Scientist: The target is a DUF6751 family protein from Eubacteriales.

Its sequence is MLCICICFLLAGLRGKWGADMLTNADITVYNSFLDPGSRMRVWHRTMIKGVWFYADNKVSLTDGGLVSADAYKVRIPVRADFGGSQYVPPDEYAGADGTWTLKNDDYIVRGIGPDIEKPADLQKESRTAFKVTSWSDNRQGGLKHWRVGGV

The starting design, a 91-residue minibinder, is GYIFELDDENEIAFEAPKGENFKDEFYVQDSKGNILKITYLQKNTKGLEPDKNYHVKVEVESPKGSEKVEIEGELLVKDNFIQVFITVRKL

Backbone model:
């Protein structure tokens, strides 16, 4: 009877909220912070396994003609593997070990990226990288996630 | 259904069956207490390719005087189901 109840609860939770979010990639998030001791900007990486990474290639008409721009988007499920790292809102983020955040002007790399000292170090990478320009906390509702976008 | 508080940007996410007519409704409350009704209506999804994103229209019914929003819909298609993402952005 206990086993049946546990199985029903697990199946019911998945059924009510649907399947887990679809994923196709891993990413590396690069958060910057001002180190109070050195007063230098430091970059902290967090590897996140199991996200949905995609590019939305749109063509826009401007006064100067047609313009093609790629935009990158990532949906990061709450059930991703954060390697033990904990999300902290950007206004509370101070670069503590084992924390990560989403904020504009940080960077994301598709896959497992290296440690960096500055964003220009990412230009040597063959992996796709983008600068964060927007994000939202969508942990309300059925498919709980963060969405982040950039160029 | 569930009532979301309007923020600068929200994304409502849920699953729908692929290849079936499907309808769902969501409610967003603005800072003035107005309730905006968002309706997702799905038809003709059998031919959509898996592992692709699609943009879709999403209907909104807004009371007079409500805060203005921009709404975008996206579908992520898999073999037997569709994950739907509705972005609601305050203007």
């Amino acid at each position: 009877m206990l086993c049946i109840c546990i199985c029903f609860l697990l199946a019911g939770l998945r059924g009510k909220w649907g399947a887990d979010m679809l994923t196709n990639a891993d990413i590396t998030v690069y958060n910057s912070f001002l180190d109070p001791g050195s007063r230098m900007r430091v970059w902290h990486r967090t590897m996140i396994k199991g996200v949905w990474f995609y590019a939305d290639n749109k063509v826009s008409l401007t006064d100067g003609g047609l313009v093609s721009a790629d935009a990158y988007k990532v949906r990061i499920p709450v059930r991703a593997d954060f390697g033990g790292s904990q999300y902290v809102p950007p206004d509370e983020y101070a670069g503590a070990d084992g924390t990560w955040t989403l904020k504009n002007d940080d960077y994301i790399v598709r896959g497992i990226g290296p440690d960096i000292e500055k964003p220009a170090d990412l230009q040597k990478e063959s992996r796709t990288a983008f600068k964060v320009t927007s994000w939202s906390d969508n942990r309300q509702g059925g498919l709980k996630h963060w969405r982040v976008g950039g160029v | 259904g569930y009532i979301f508080e309007l923020d600068d940007e929200n994304e409502i996410a849920f699953e729908a069956p692929k290849g079936e007519n499907f309808k769902d409704e969501f409610y967003v409350q603005d800072s003035k207490g107005n309730i905006l009704k968002i309706t997702y209506l799905q038809k003709n999804t059998k031919g959509l390719e898996p592992d692709k994103n699609y943009h879709v229209k999403v209907e909104v019914e807004s009371p007079k005087g409500s805060e203005k929003v921009e709404i975008e819909g996206e579908l992520l298609v898999k073999d037997n189901f569709i994950q739907v993402f509705i972005t609601v952005r305050k203007l």

What is the site like?

Colleague: Target strands present aromatic Trp52 and Tyr54 alongside basic Lys73, Arg75 and Arg147. Loops add hydrophobic Met21, Leu22 and Leu143. Every structure and outcome here is a model's prediction, not a laboratory measurement. Each trial is compared with the parent, the best design so far.

Scientist: Do Asn10 to Gln and Gln83 to Ile improve predicted binding, or are they a liability?

Colleague: They're a liability, and the binder's placement becomes uncertain. Asn10 only grazes the target, but Gln83 hydrogen-bonds to the backbone of target Asp20 and Leu22. Isoleucine's side chain can't do that, which may explain the loss.

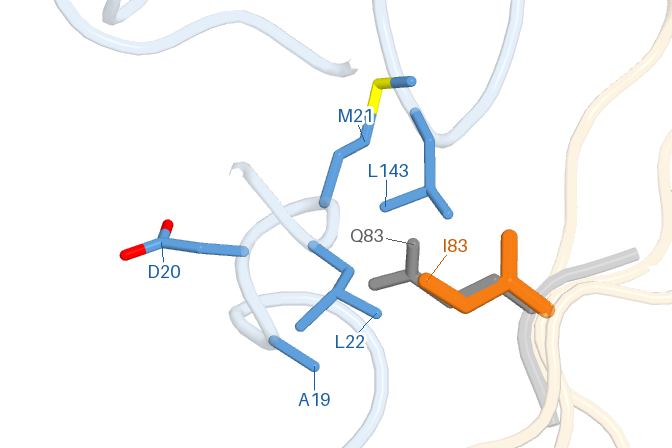
Gln83 to Ile near target Asp20, Met21 and Leu22, with the old side chain gray, the new one orange and target residues blue. Only one of the repeated predictions is pictured each time, with dashes for its possible hydrogen bonds; only those that persist from model to model count as bonds in the text.

Scientist: With Glu9 to Tyr, His55 to Asn, Leu76 to Val and Phe85 to Met, does the binder gain or lose affinity?

Colleague: It loses a lot of predicted affinity, and no reliable pose emerges. Glu9's salt bridge to target Arg147 is removed, while Leu76 and Phe85, which cover the target's Leu22 and Met21 respectively, both shrink. The blame can't be divided.

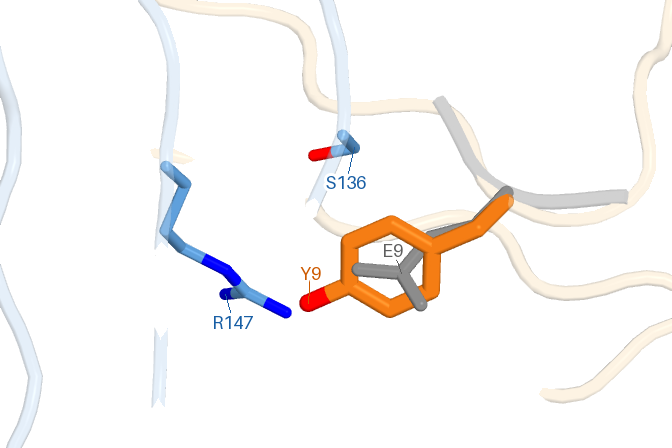
Glu9 to Tyr, overlaid on the parent's pose, near target Ser136 and Arg147.

Scientist: How do Glu9 to Arg, Glu11 to Gln, Ala13 to Val and Glu15 to Arg together rank against the parent?

Colleague: Far below it, with no dependable predicted complex. Both Glu9 and Glu11 pair with target Arg147, and Glu11 also with Arg75. Making this binder strand positive plausibly turns attraction into repulsion.

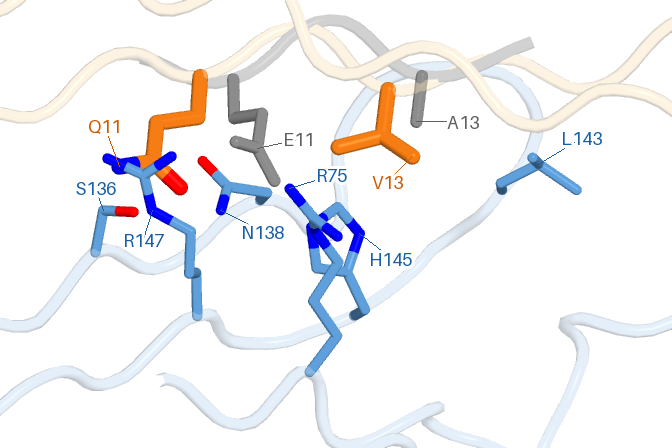
Glu11 to Gln and Ala13 to Val, overlaid on the parent's pose, near target Arg75, Leu143 and Arg147.

Scientist: Consider Glu11 to Arg, Phe14 to Tyr, Phe81 to Gly and Arg89 to Phe. Do they raise, lower or preserve binding?

Colleague: They lower predicted binding sharply, leaving the pose unresolved. Arg11 would face the target arginines that glutamate complements, and Gly81 has no ring to lay against target Leu22. Any benefit from removing Arg89's positive charge near target Arg147 is hidden.

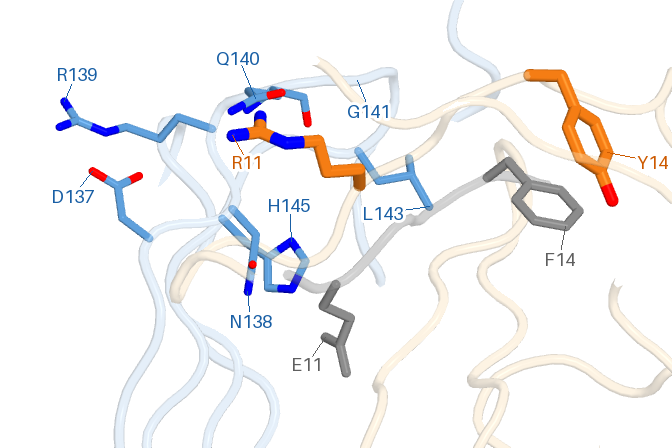
Glu11 to Arg and Phe14 to Tyr, overlaid on the parent's pose, near target Asn138, Leu143 and His145.

Scientist: Does Glu11 to Gln alone help or hurt?

Colleague: It hurts predicted binding, and the model can't place the binder confidently. Glutamine keeps roughly the same shape and can still hydrogen-bond, but cannot form salt bridges with target Arg75 and Arg147. That suggests the charge itself matters.

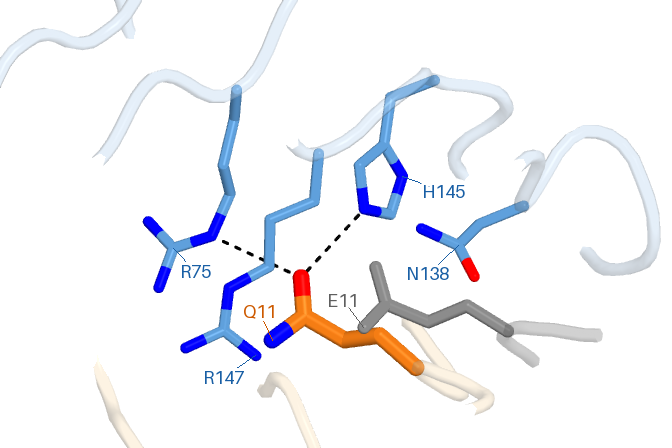
Glu11 to Gln among target Arg75, Asn138, His145 and Arg147.

Scientist: Does Gln83 to Met gain or lose affinity?

Colleague: It loses predicted affinity, again without a trustworthy pose. Methionine might suit the target's hydrophobic Met21, Leu22 and Leu143, but like isoleucine it lacks the amide that seems to anchor the backbone of target Asp20 and Leu22.

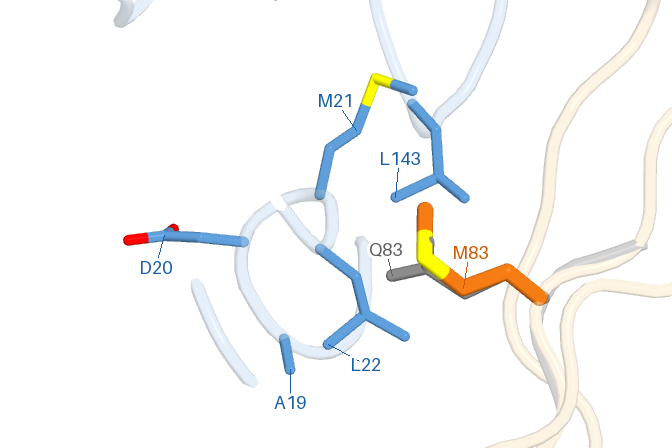
Gln83 to Met, overlaid on the parent's pose, near target Asp20, Met21, Leu22 and Leu143.

Scientist: Where does Ala13 to Gly rank?

Colleague: Far above the parent in the predictions, so it becomes the new parent. Ala13 rests against target Leu143 and hydrogen-bonds with it, backbone to backbone. Gly13 keeps that bond and adds one with target Gly142. The binder shifts, bringing its Phe85 onto target Leu143. Losing the methyl probably lets the backbones fit more closely.

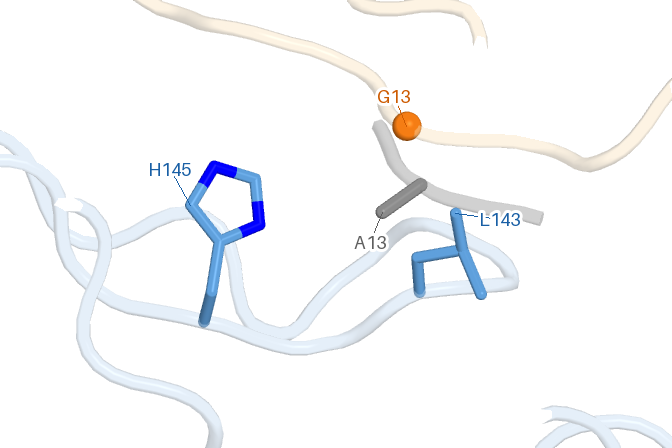
Ala13 to Gly beside target Leu143 and His145.

Scientist: Consider Asp24 to Gln with Asn53 to Gln. What happens to binding?

Colleague: Predicted binding rises, and both are carried forward. In the parent, Asn53 merely brushes target Tyr54. The longer Gln53 lies against that ring and hydrogen-bonds to target Trp52 and Arg75. As the pose moves, binder Glu74 also pairs with target Arg147. Position 24 makes no lasting contact, so Gln53 is the likelier cause, though it isn't tested alone.

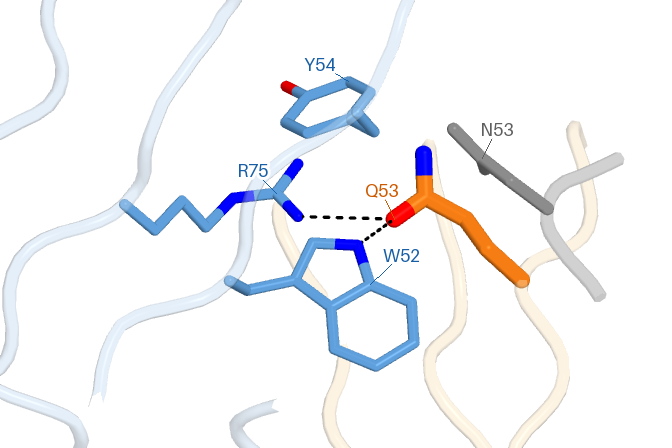
Asn53 to Gln near target Trp52, Tyr54 and Arg75.

Scientist: Are Phe4 to Tyr and Glu70 to Lys an improvement or a liability?

Colleague: Neither; they're predicted to be about neutral, and the parent stays. Tyr4 meets target Gln140 more fully than Phe4, while Lys70 replaces a salt bridge to target Lys58 with like charges. The effects may cancel, or both may be small.

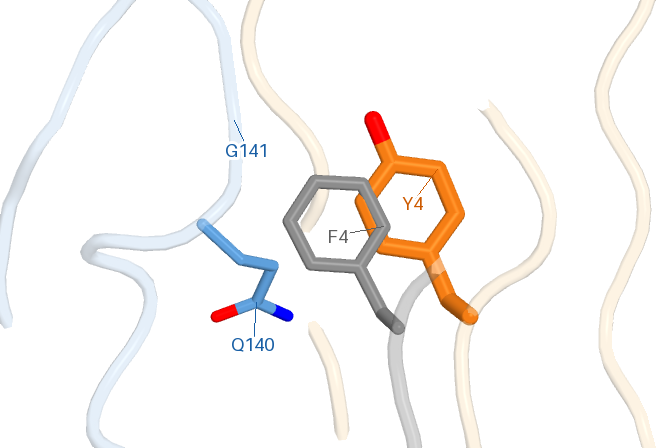
Phe4 to Tyr beside target Gln140 and Gly141.

Scientist: Does Phe85 to Glu gain or lose affinity?

Colleague: It loses heavily in the predictions, with no convincing pose. Phe85 sits among target Met21, Arg75, Leu143 and His145. Despite the arginine, this spot appears to need a hydrophobic ring, and burying a carboxylate there is probably costly.

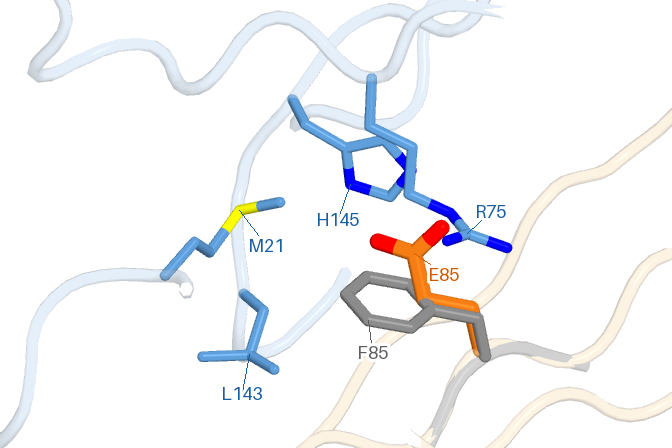
Phe85 to Glu, overlaid on the parent's pose, among target Met21, Arg75, Leu143 and His145.

Scientist: How does the variant with Phe4 to Thr, Gly13 to Thr, Val77 to Tyr and Phe85 to Ile rank?

Colleague: Far below the parent, and its predicted placement is unreliable. Phe4 and Val77 hardly reach the target. More likely, branched Thr13 crowds the backbone pairing with target Gly142 and Leu143, or Ile85 fills the ring's space poorly.

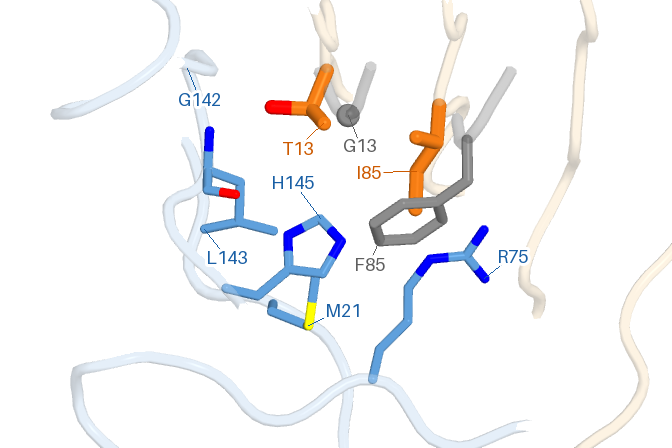
Gly13 to Thr and Phe85 to Ile near target Met21, Gly142, Leu143 and His145.

Scientist: Consider Gly13 to Ala with Glu15 to Lys. Is binding raised, lowered or preserved?

Colleague: It's predicted to fall steeply. Ala13 gives up the backbone bond to target Gly142, and Lys15 loses Glu15's packing against target Trp17 and Leu143. The binder moves, breaking its Glu9 salt bridge to target Arg147. This fits the earlier preference for glycine, though lysine may contribute.

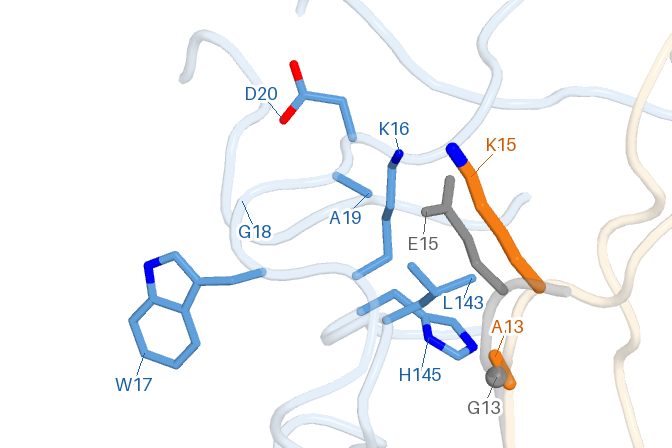
Gly13 to Ala and Glu15 to Lys near target Trp17, Asp20 and Leu143.

Scientist: Do Gln83 to Phe and Phe85 to Trp help or hurt?

Colleague: They hurt predicted binding badly. Phe83 adds packing against target Leu22 but forfeits the hydrogen bonds to that loop's backbone. Trp85 loses target His145, and the shifted binder's Gln53 lets go of target Trp52 and Tyr54. Extra bulk apparently can't replace a precise fit.

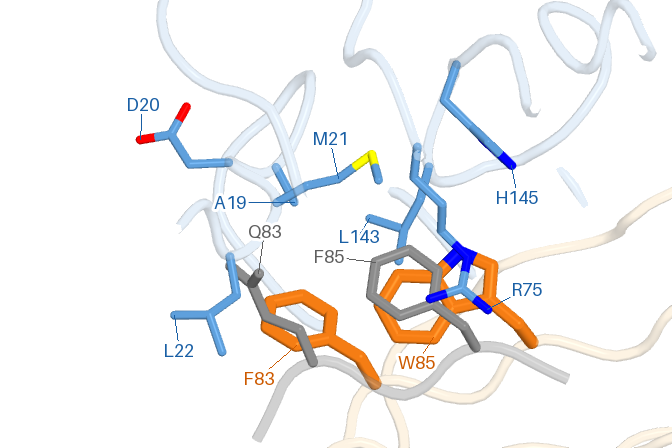
Gln83 to Phe and Phe85 to Trp near target Asp20, Met21, Leu22 and His145.

Scientist: Does Gln24 to Arg gain or lose affinity?

Colleague: Neither; predicted affinity is roughly conserved, so the parent stays. Neither side chain holds a steady target contact. The pose shifts and binder Glu15 pairs with target Arg14, without evident benefit.

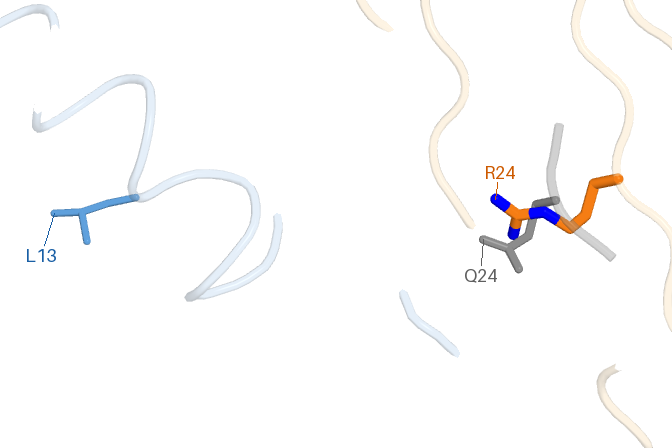
Gln24 to Arg, shown with target Leu13.

Scientist: Where do Asn10 to Gln, Thr39 to Val, Gly65 to Phe and Leu75 to Ile rank together?

Colleague: Above the parent in the predictions, and all four are kept. Asn10 just skims target Asn138, whereas Gln10 reaches the backbone of target Asp137 with a hydrogen bond. Binder Glu5 also gains a backbone hydrogen bond to target Gln140. The other mutations make no steady target contact but could affect the fold, so Gln10 can't take sole credit. Its presence here does hint that Ile83 caused the first trial's loss.

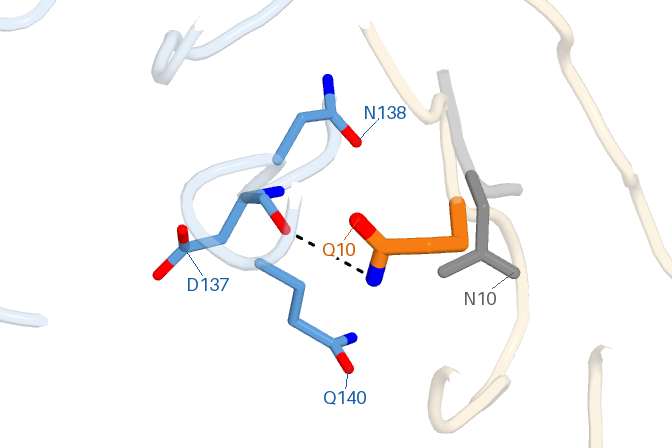
Asn10 to Gln near target Asp137, Asn138 and Gln140.

Scientist: Consider Ile12 to Val. Does it raise, lower or preserve binding?

Colleague: It roughly preserves predicted binding and isn't adopted. Ile12 only grazes target Gly141, so the shorter valine has little contact to lose.

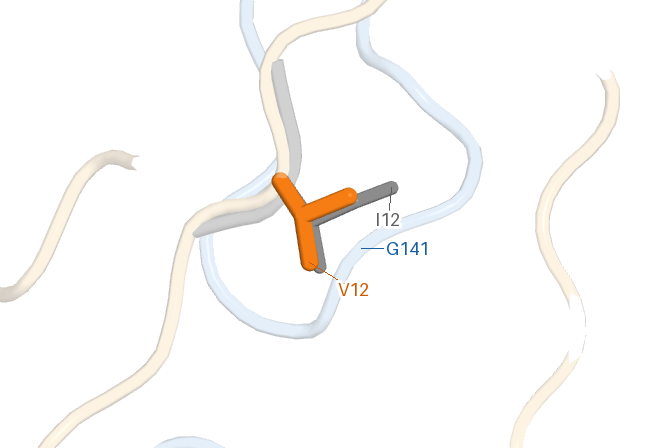
Ile12 to Val beside target Gly141.

Scientist: Which design is best overall?

Colleague: The one carrying Gln10, Gly13, Gln24, Val39, Gln53, Phe65 and Ile75. It ranks far above the start, with a confidently predicted interface.

Its sequence is GYIFELDDEQEIGFEAPKGENFKQEFYVQDSKGNILKIVYLQKNTKGLEPDKQYHVKVEVESPKFSEKVEIEGEILVKDNFIQVFITVRKL

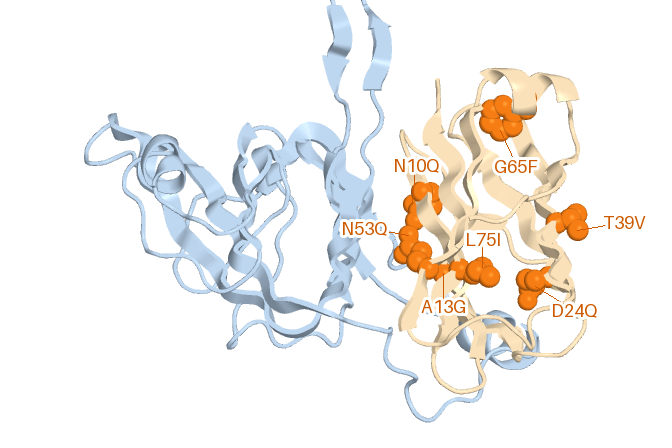
The final complex, with the target pale blue, the binder pale orange and side chains that differ from the start as orange spheres.

Scientist: What does this target want from a binder?

Colleague: The predictions favor glycine at binder position 13 for backbone pairing with target Gly142 and Leu143, and glutamate at 11 against target Arg75 and Arg147, supported by binder Glu9 and Glu74. They favor phenylalanine at 85 against target Met21 and Leu143, and glutamine at 83 to hold the target's loop backbone. Glutamines at binder positions 53 and 10 add hydrogen bonds, though that evidence comes from combined mutations. Binder positions 12 and 24 look tolerant. The predictions argue against removing the negative charge at 11, adding a side chain at 13, making 83 hydrophobic or putting an acid at 85.